A binder for this site on the bacterial YlxR domain-containing protein faces mixed chemistry: nonpolar side chains lie among glutamates and arginines, many of them on loops. It has to cover the greasy surface without burying charges that have no partner.

Target sequence: MNKQKGKRVRHIPQRTCVGCRQINDKRELVRVVRTPEGVQIDRTGKLAGRGAYLHALRSCWIKGLKGALANALKTQLSSQDQALLESFLAELPEESELEETS

Starting nanobody (VHH) sequence: EVQLVESGGGLVQAGGSLRLSCAASGFIFEFKSMGWYRQAPGKQRVVVASILEGVPIRYANSVKGRFTISRDNAKNTVYLQMNSLKPEDTAVYYCARWRGRSKGGRVSWGQGTQVTVSS

The predicted pose of the binder on its target:
Amino acid sequence: MNKQKGKRVRHIPQRTCVGCRQINDKRELVRVVRTPEGVQIDRTGKLAGRGAYLHALRSCWIKGLKGALANALKTQLSSQDQALLESFLAELPEESELEETS
Amino acid sequence: EVQLVESGGGLVQAGGSLRLSCAASGFIFEFKSMGWYRQAPGKQRVVVASILEGVPIRYANSVKGRFTISRDNAKNTVYLQMNSLKPEDTAVYYCARWRGRSKGGRVSWGQGTQVTVSS
């Protein structure tokens, strides 16, 4: 009896978080996009341009801002880009904070 | 100063629906993490749902498929649509604005709105 490997098809694209380097369903990650006007958070997944993906966690974004994001986007982050990304980082929890409700 | 005003609570029979609203002011609303929490009598305040643009929406397991969080940035408002309500959903519901620890404050709360689900 042959094994049924063909029945376990992945239908959702996978992406690597550039911070922690784990592979996840892209819908579990935040997409950051290089545009002619600078770097942006992609709210819809439809912004044109080179994208990179990060978990919505401070630890991943700290690593992203230390160079991983600039490398993945093939650009240098301007001071305006840095300020935008740091403002978004401030909105993200630590992993331990996701489990607290107090 | 952050101000959050909840509305839409009330008494409803099991199986019914309510829509909560949270009017936010005192900060730039877009790209700020917002959420709904609830506190049943004698229990800890717990997360129900959270929303931030570009981030997957998160729900407590007990409300998945029944509750929907949304936001309207033009109106500075967060919503919680609550369907298929159960008596265990009875609680005070709080709108919340999460702030990082570097800001000296952790969470800004509204006054809360009571939701009571009778069987």

All structures and binding outcomes here are computational estimates, and none has been measured. Each variant is ranked against the template, the best design so far, and numbering runs sequentially along each chain, not by an antibody scheme.

## V55A

Problem: Does V55A, in CDR2, improve binding to the target?

Solution: Yes, predicted binding improves greatly. Valine rests against target A56 and F88, whereas alanine only grazes them and target V30. The smaller side chain may let the binder settle better, since its W98 and R101 gain contacts with target E97 and E94, respectively. This variant becomes the template.

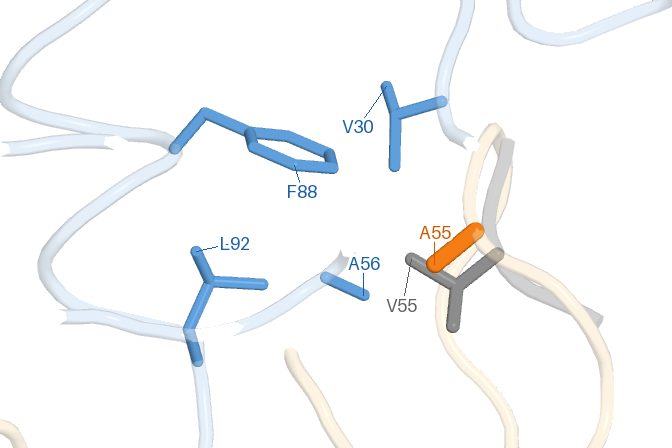
V55A beside target V30, A56 and F88, with the old side chain gray, the new one orange and target residues blue. Dashes in these pictures mark polar contacts in a single prediction; the text goes by what most predictions agree on, which may be fewer bonds.

## P56L

Problem: Would the CDR2 variant P56L be preferred over the template?

Solution: No, the template is predicted to bind far better. Proline lies against target E28, and with leucine the binder cannot be placed reliably. Proline's ring may hold the loop in a shape that fits.

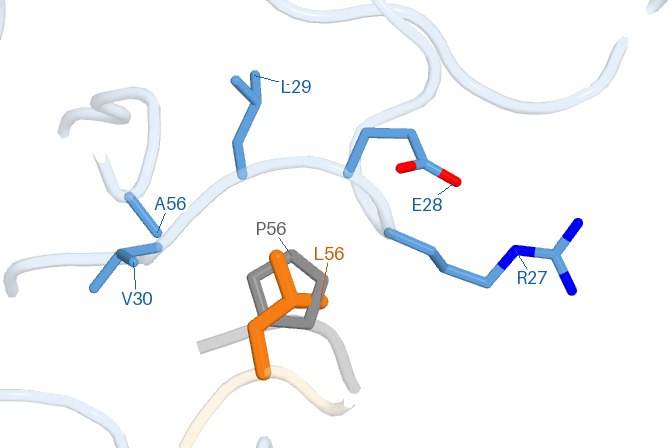
P56L laid onto the template's pose, near target R27, E28 and L29.

## G54E

Problem: Should I worry that G54E, in CDR2, might wreck binding?

Solution: Yes, binding is predicted to worsen sharply. Glycine skims target L29, V30, I41, D42 and R43, while the variant has no dependable pose. There is probably little room for a side chain, especially an acidic one near target D42.

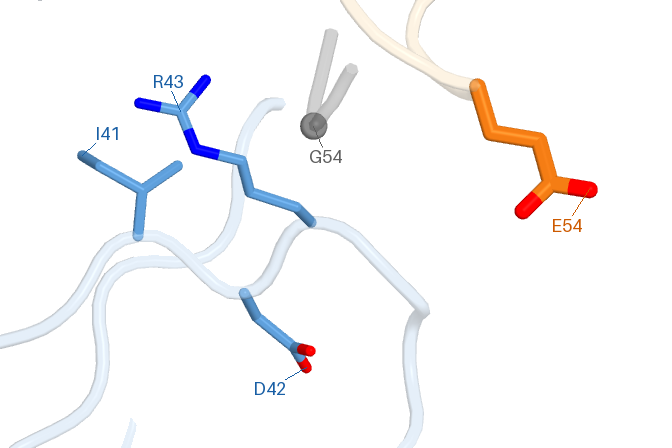
G54E laid onto the template's pose, beside target I41, D42 and R43.

## I28T

Problem: Does I28T, in CDR1, compromise recognition of the target?

Solution: No, predicted recognition is essentially unaffected. Neither side chain keeps steady contact with the target, and a backbone hydrogen bond between binder G100 and target A90 disappears at no evident cost. The template keeps isoleucine.

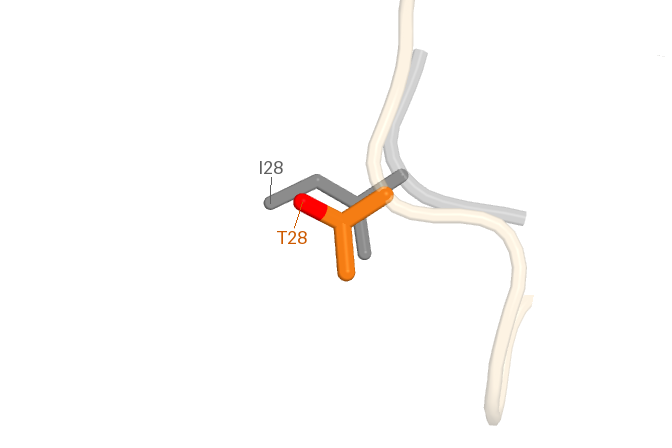
I28T, with no target residue close enough to draw.

## L52F

Problem: Can L52F, in CDR2, be regarded as beneficial?

Solution: No, it is predicted to be highly detrimental. Leucine fits against target F88 and E91, but phenylalanine yields no convincing complex. Both are nonpolar, so the ring's bulk or shape is the likely trouble.

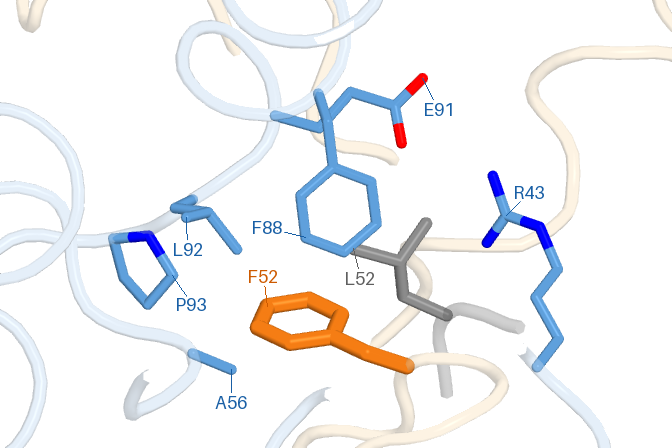
L52F among target F88, E91 and L92.

## S33T, W98I and R101G

Problem: Does S33T in CDR1, with W98I and R101G in CDR3, make a stronger binder?

Solution: Yes, it is predicted to be stronger. Threonine keeps serine's backbone hydrogen bond to target E91 and adds further hydrogen bonding to that residue. Isoleucine gives up tryptophan's packing against target E97 and just brushes target E91. Glycine loses arginine's salt bridge to target E94 and lightly meets target L92, P93 and E97.

Binder F31 also gains target I41 and F88, while binder G100 loses its bond to target A90. This comparison alone cannot divide the credit, and all three replacements enter the template.

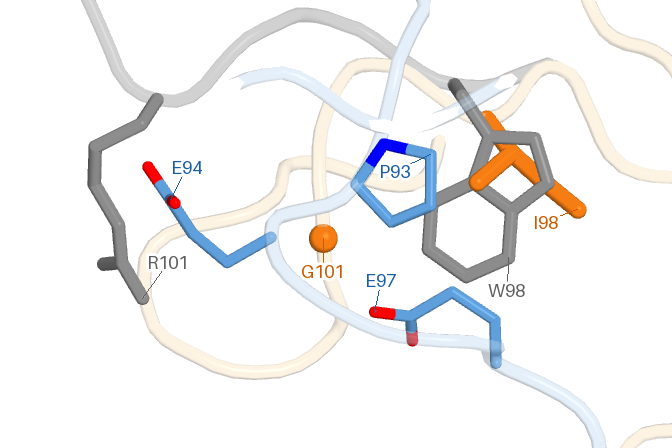
R101G and W98I near target P93, E94 and E97, with the old binder laid onto the new pose.

## F31H, L52F and R58S

Problem: Does F31H in CDR1, with L52F and R58S in CDR2, improve binding?

Solution: No, predicted binding is much worse, with no reliable pose. In the template, binder F31 and L52 both meet target F88, and binder R58 meets target L98. L52F does badly alone and may be enough to explain this.

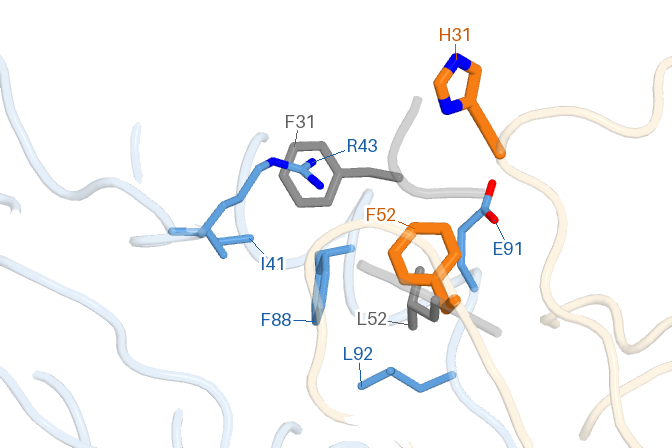
L52F and F31H near target I41, R43, F88 and E91.

## L52Q, G101P and S102M

Problem: Would a variant with L52Q in CDR2, plus G101P and S102M in CDR3, be preferred?

Solution: No, the template is expected to bind far better. Position 52 trades target F88 and E91 for A56. In place of light CDR3 contacts, proline meets target R58 and E94, and methionine meets target A90. The binder shifts, and its T33 loses hydrogen bonds to target E91, a loss the new packing apparently cannot repay. No single replacement can be blamed.

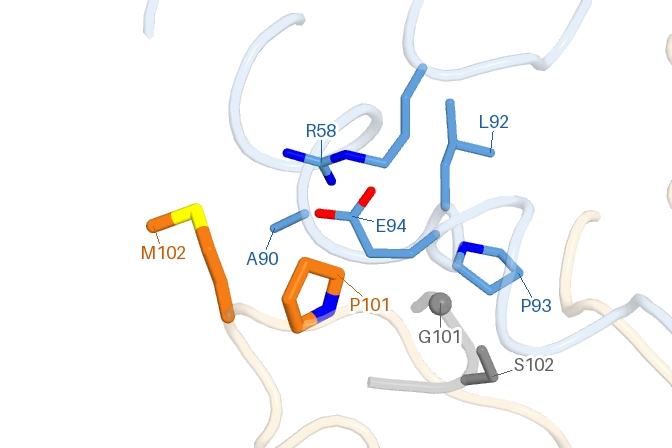
G101P and S102M near target R58, A90 and E94, with the old binder laid onto the new pose.

## K32H, T33K and G54M

Problem: I'm worried that K32H and T33K in CDR1, with G54M in CDR2, might ruin binding. Should I be?

Solution: Yes, predicted binding falls steeply, and no trustworthy complex emerges. The template's K32 and T33 both engage target E91, and its G54 lies close to the target surface. Lost contacts, crowding by methionine or both could be responsible.

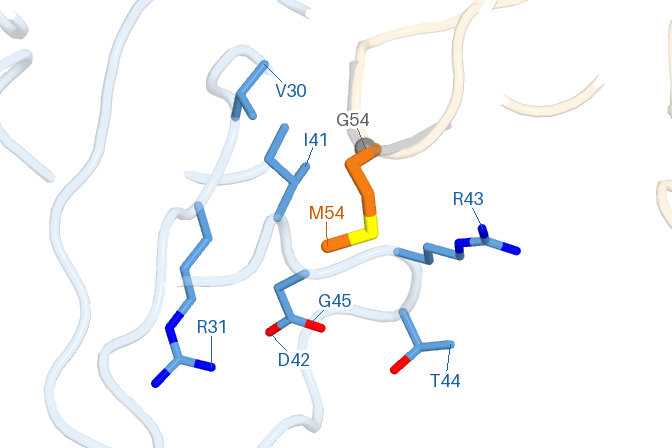
G54M laid onto the template's pose, near target V30, I41, D42 and R43.

## R58Y

Problem: Does R58Y, in CDR2, compromise recognition?

Solution: Yes, modelled recognition is severely compromised. Arginine lies against target L98, which tyrosine hardly reaches. The pose shifts, and despite new hydrogen bonds elsewhere, binder F31 loses target I41 and F88. A flexible chain may fit here better than a ring.

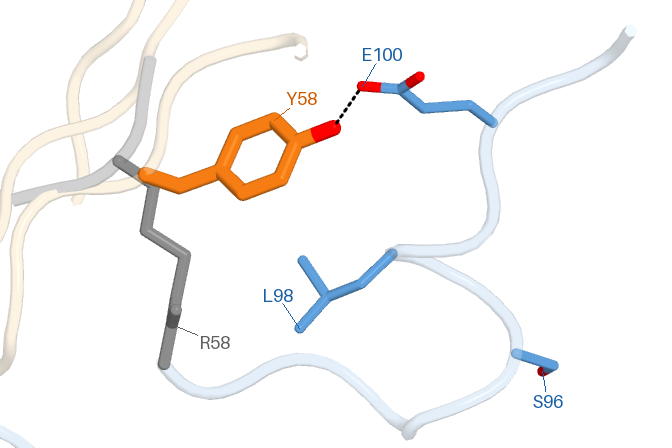
R58Y beside target S96, L98 and E100.

## F31L

Problem: Can F31L, in CDR1, be counted as beneficial?

Solution: No, it is predicted to be inconsequential. Leucine keeps phenylalanine's contacts with target R43 and F88 but loses I41, while binder G100 regains its bond to target A90. An aromatic ring seems dispensable, though the template retains it.

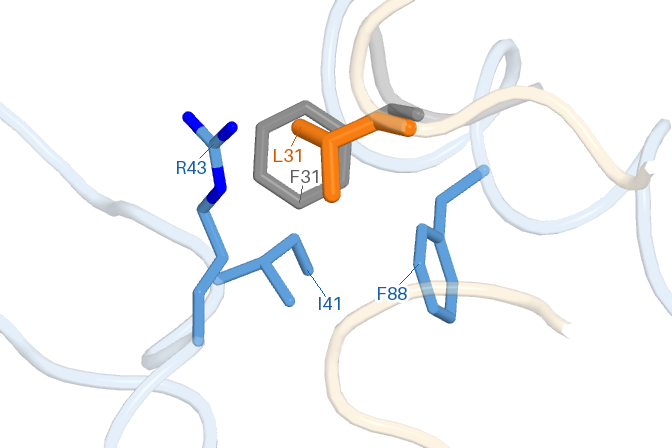
F31L beside target I41, R43 and F88.

## R97D

Problem: Is the CDR3 variant R97D a stronger binder?

Solution: No, it is predicted to be weaker. Arginine forms a salt bridge with target E91, whereas aspartate puts a like charge beside it. Repulsion plausibly drives the accompanying shift, in which binder F31 leaves target I41 and F88.

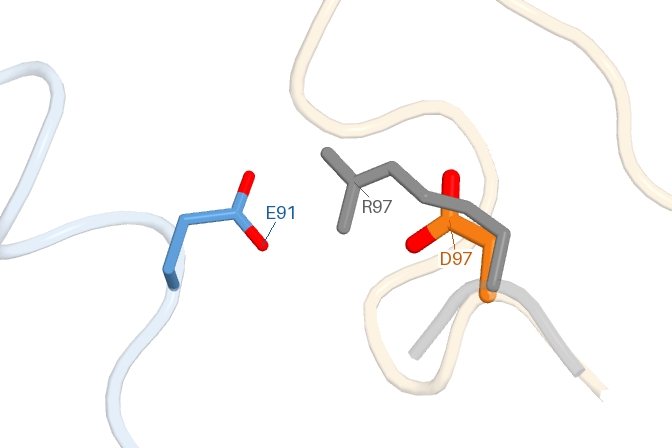
R97D beside target E91.

## K32R

Problem: Does K32R, in CDR1, improve binding?

Solution: No, it makes computed binding far worse. Lysine sits against target E91, and with arginine the binder's placement becomes uncertain. The charge is unchanged, and the contacts do not explain so large an effect.

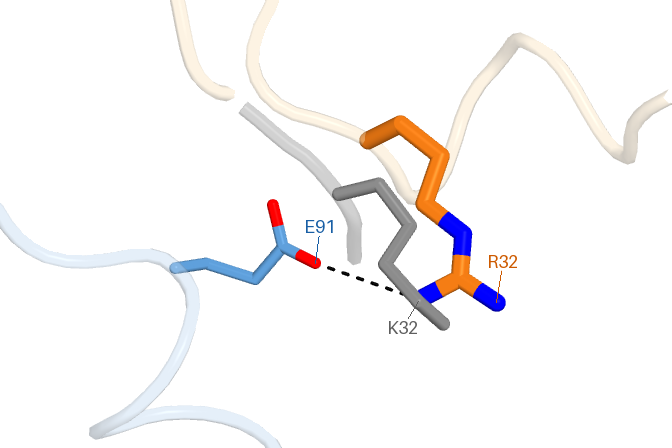
K32R beside target E91.

## G101R

Problem: Would G101R, which restores the starting residue in CDR3, be preferred over the template?

Solution: No, the template is predicted to bind better. Arginine reaches target E94, where glycine only brushes nearby residues, but binder F31 loses target I41 and F88. This isolated reversal suggests that glycine contributes to the earlier gain, perhaps by easing the loop's fit.

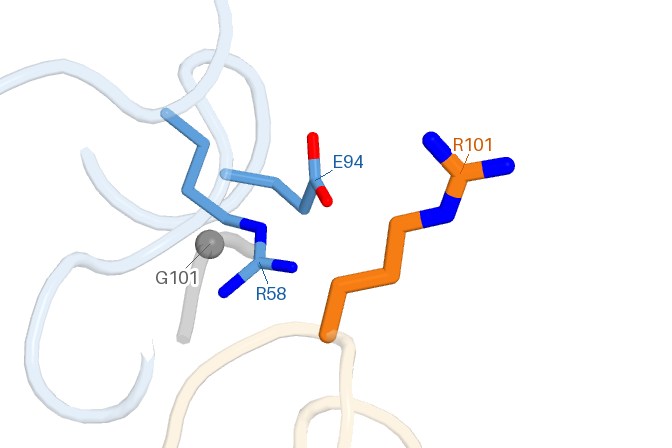
G101R near target R58 and E94, with the old binder laid onto the new pose.

## A55S

Problem: Should I be concerned that A55S, in CDR2, might harm binding?

Solution: Yes, binding is predicted to worsen. Serine grazes target V30 and A56, as alanine does, and also F88, while binder F31 loses target I41. A hydroxyl probably suits this nonpolar patch poorly.

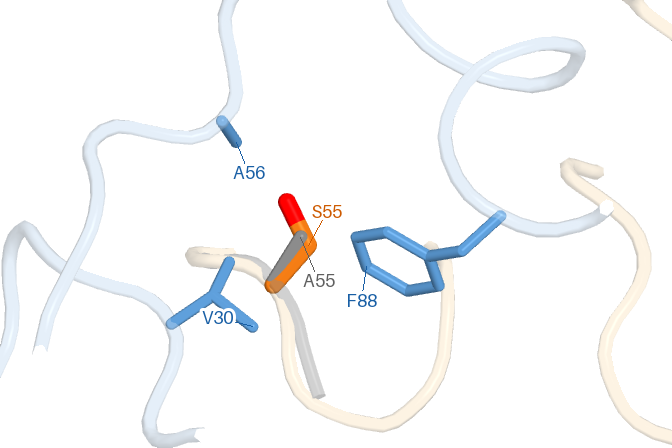
A55S beside target V30, A56 and F88.

## F31Y, R97K and S102D

Problem: Does F31Y in CDR1, with R97K and S102D in CDR3, compromise recognition?

Solution: Yes, predicted recognition suffers greatly. Tyrosine keeps target R43 but loses I41 and F88, and lysine fails to sustain the salt bridge to target E91. Aspartate meets target L98, replacing serine's faint contacts with target E97 and E99. The losses seem to outweigh new hydrogen bonds elsewhere, though each replacement's share is unknown.

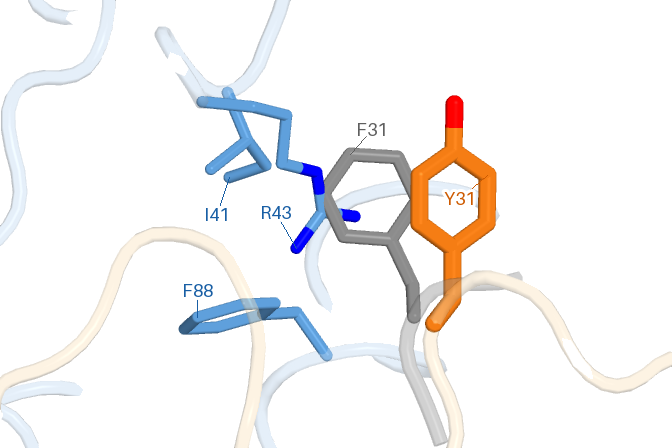
F31Y beside target I41, R43 and F88.

## R58V, R97Y and I98K

Problem: Can R58V in CDR2, with R97Y and I98K in CDR3, be considered beneficial?

Solution: No, the combination is expected to be very detrimental, and it gives no credible pose. It removes the arginines that meet target L98 and E91, along with an isoleucine that has little contact. Other replacements of either arginine do harm alone, so their loss is a plausible cause.

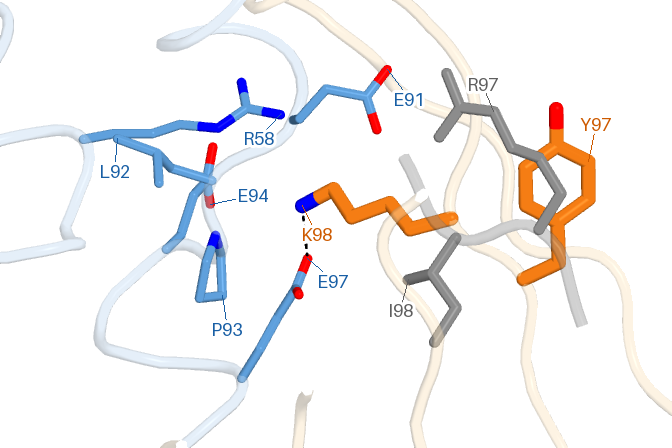
I98K and R97Y near target E91, P93 and E97.

## F31D, R97A and S102Y

Problem: Is the variant with F31D in CDR1, plus R97A and S102Y in CDR3, a stronger binder?

Solution: No, it is predicted to be much weaker, and its pose is unresolved. Aspartate would bring charge toward target I41 and F88, alanine cannot pair with target E91, and tyrosine adds bulk where serine skims target E97 and E99. Any of these could contribute.

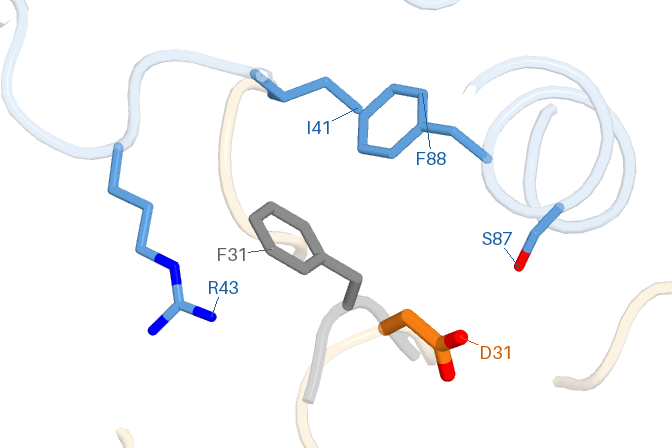
F31D laid onto the template's pose, near target I41, R43 and F88.

## What the target wants

The best design of the series carries S33T, V55A, W98I and R101G. It ranks far above the start in predicted binding, and its modelled interface is moderately confident.

Final sequence: EVQLVESGGGLVQAGGSLRLSCAASGFIFEFKTMGWYRQAPGKQRVVVASILEGAPIRYANSVKGRFTISRDNAKNTVYLQMNSLKPEDTAVYYCARIRGGSKGGRVSWGQGTQVTVSS

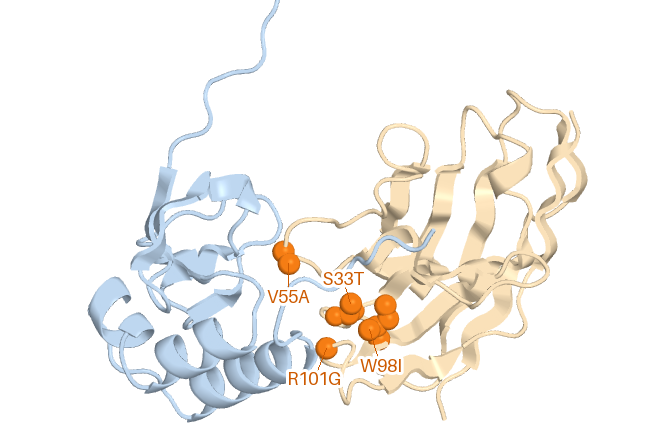
The final complex, with the target pale blue, the binder pale orange and side chains that differ from the start as orange spheres.

The predictions favor a binder that surrounds target E91, using lysine at 32 for packing, threonine at 33 for hydrogen bonds and arginine at 97 for a salt bridge. They also favor nonpolar cover for target F88, from leucine at 52 and phenylalanine or leucine at 31. Binder E53, P56 and R58 complete the interface against target R43, E28 and L98, respectively.

Small residues are preferred elsewhere on the binder: glycine at 54 and 101, and alanine at 55, where valine seems too large and serine too polar. The predictions argue against acids at 54 or 97, aromatic rings at 52 or 58, leucine at 56, and even the conservative change to arginine at 32.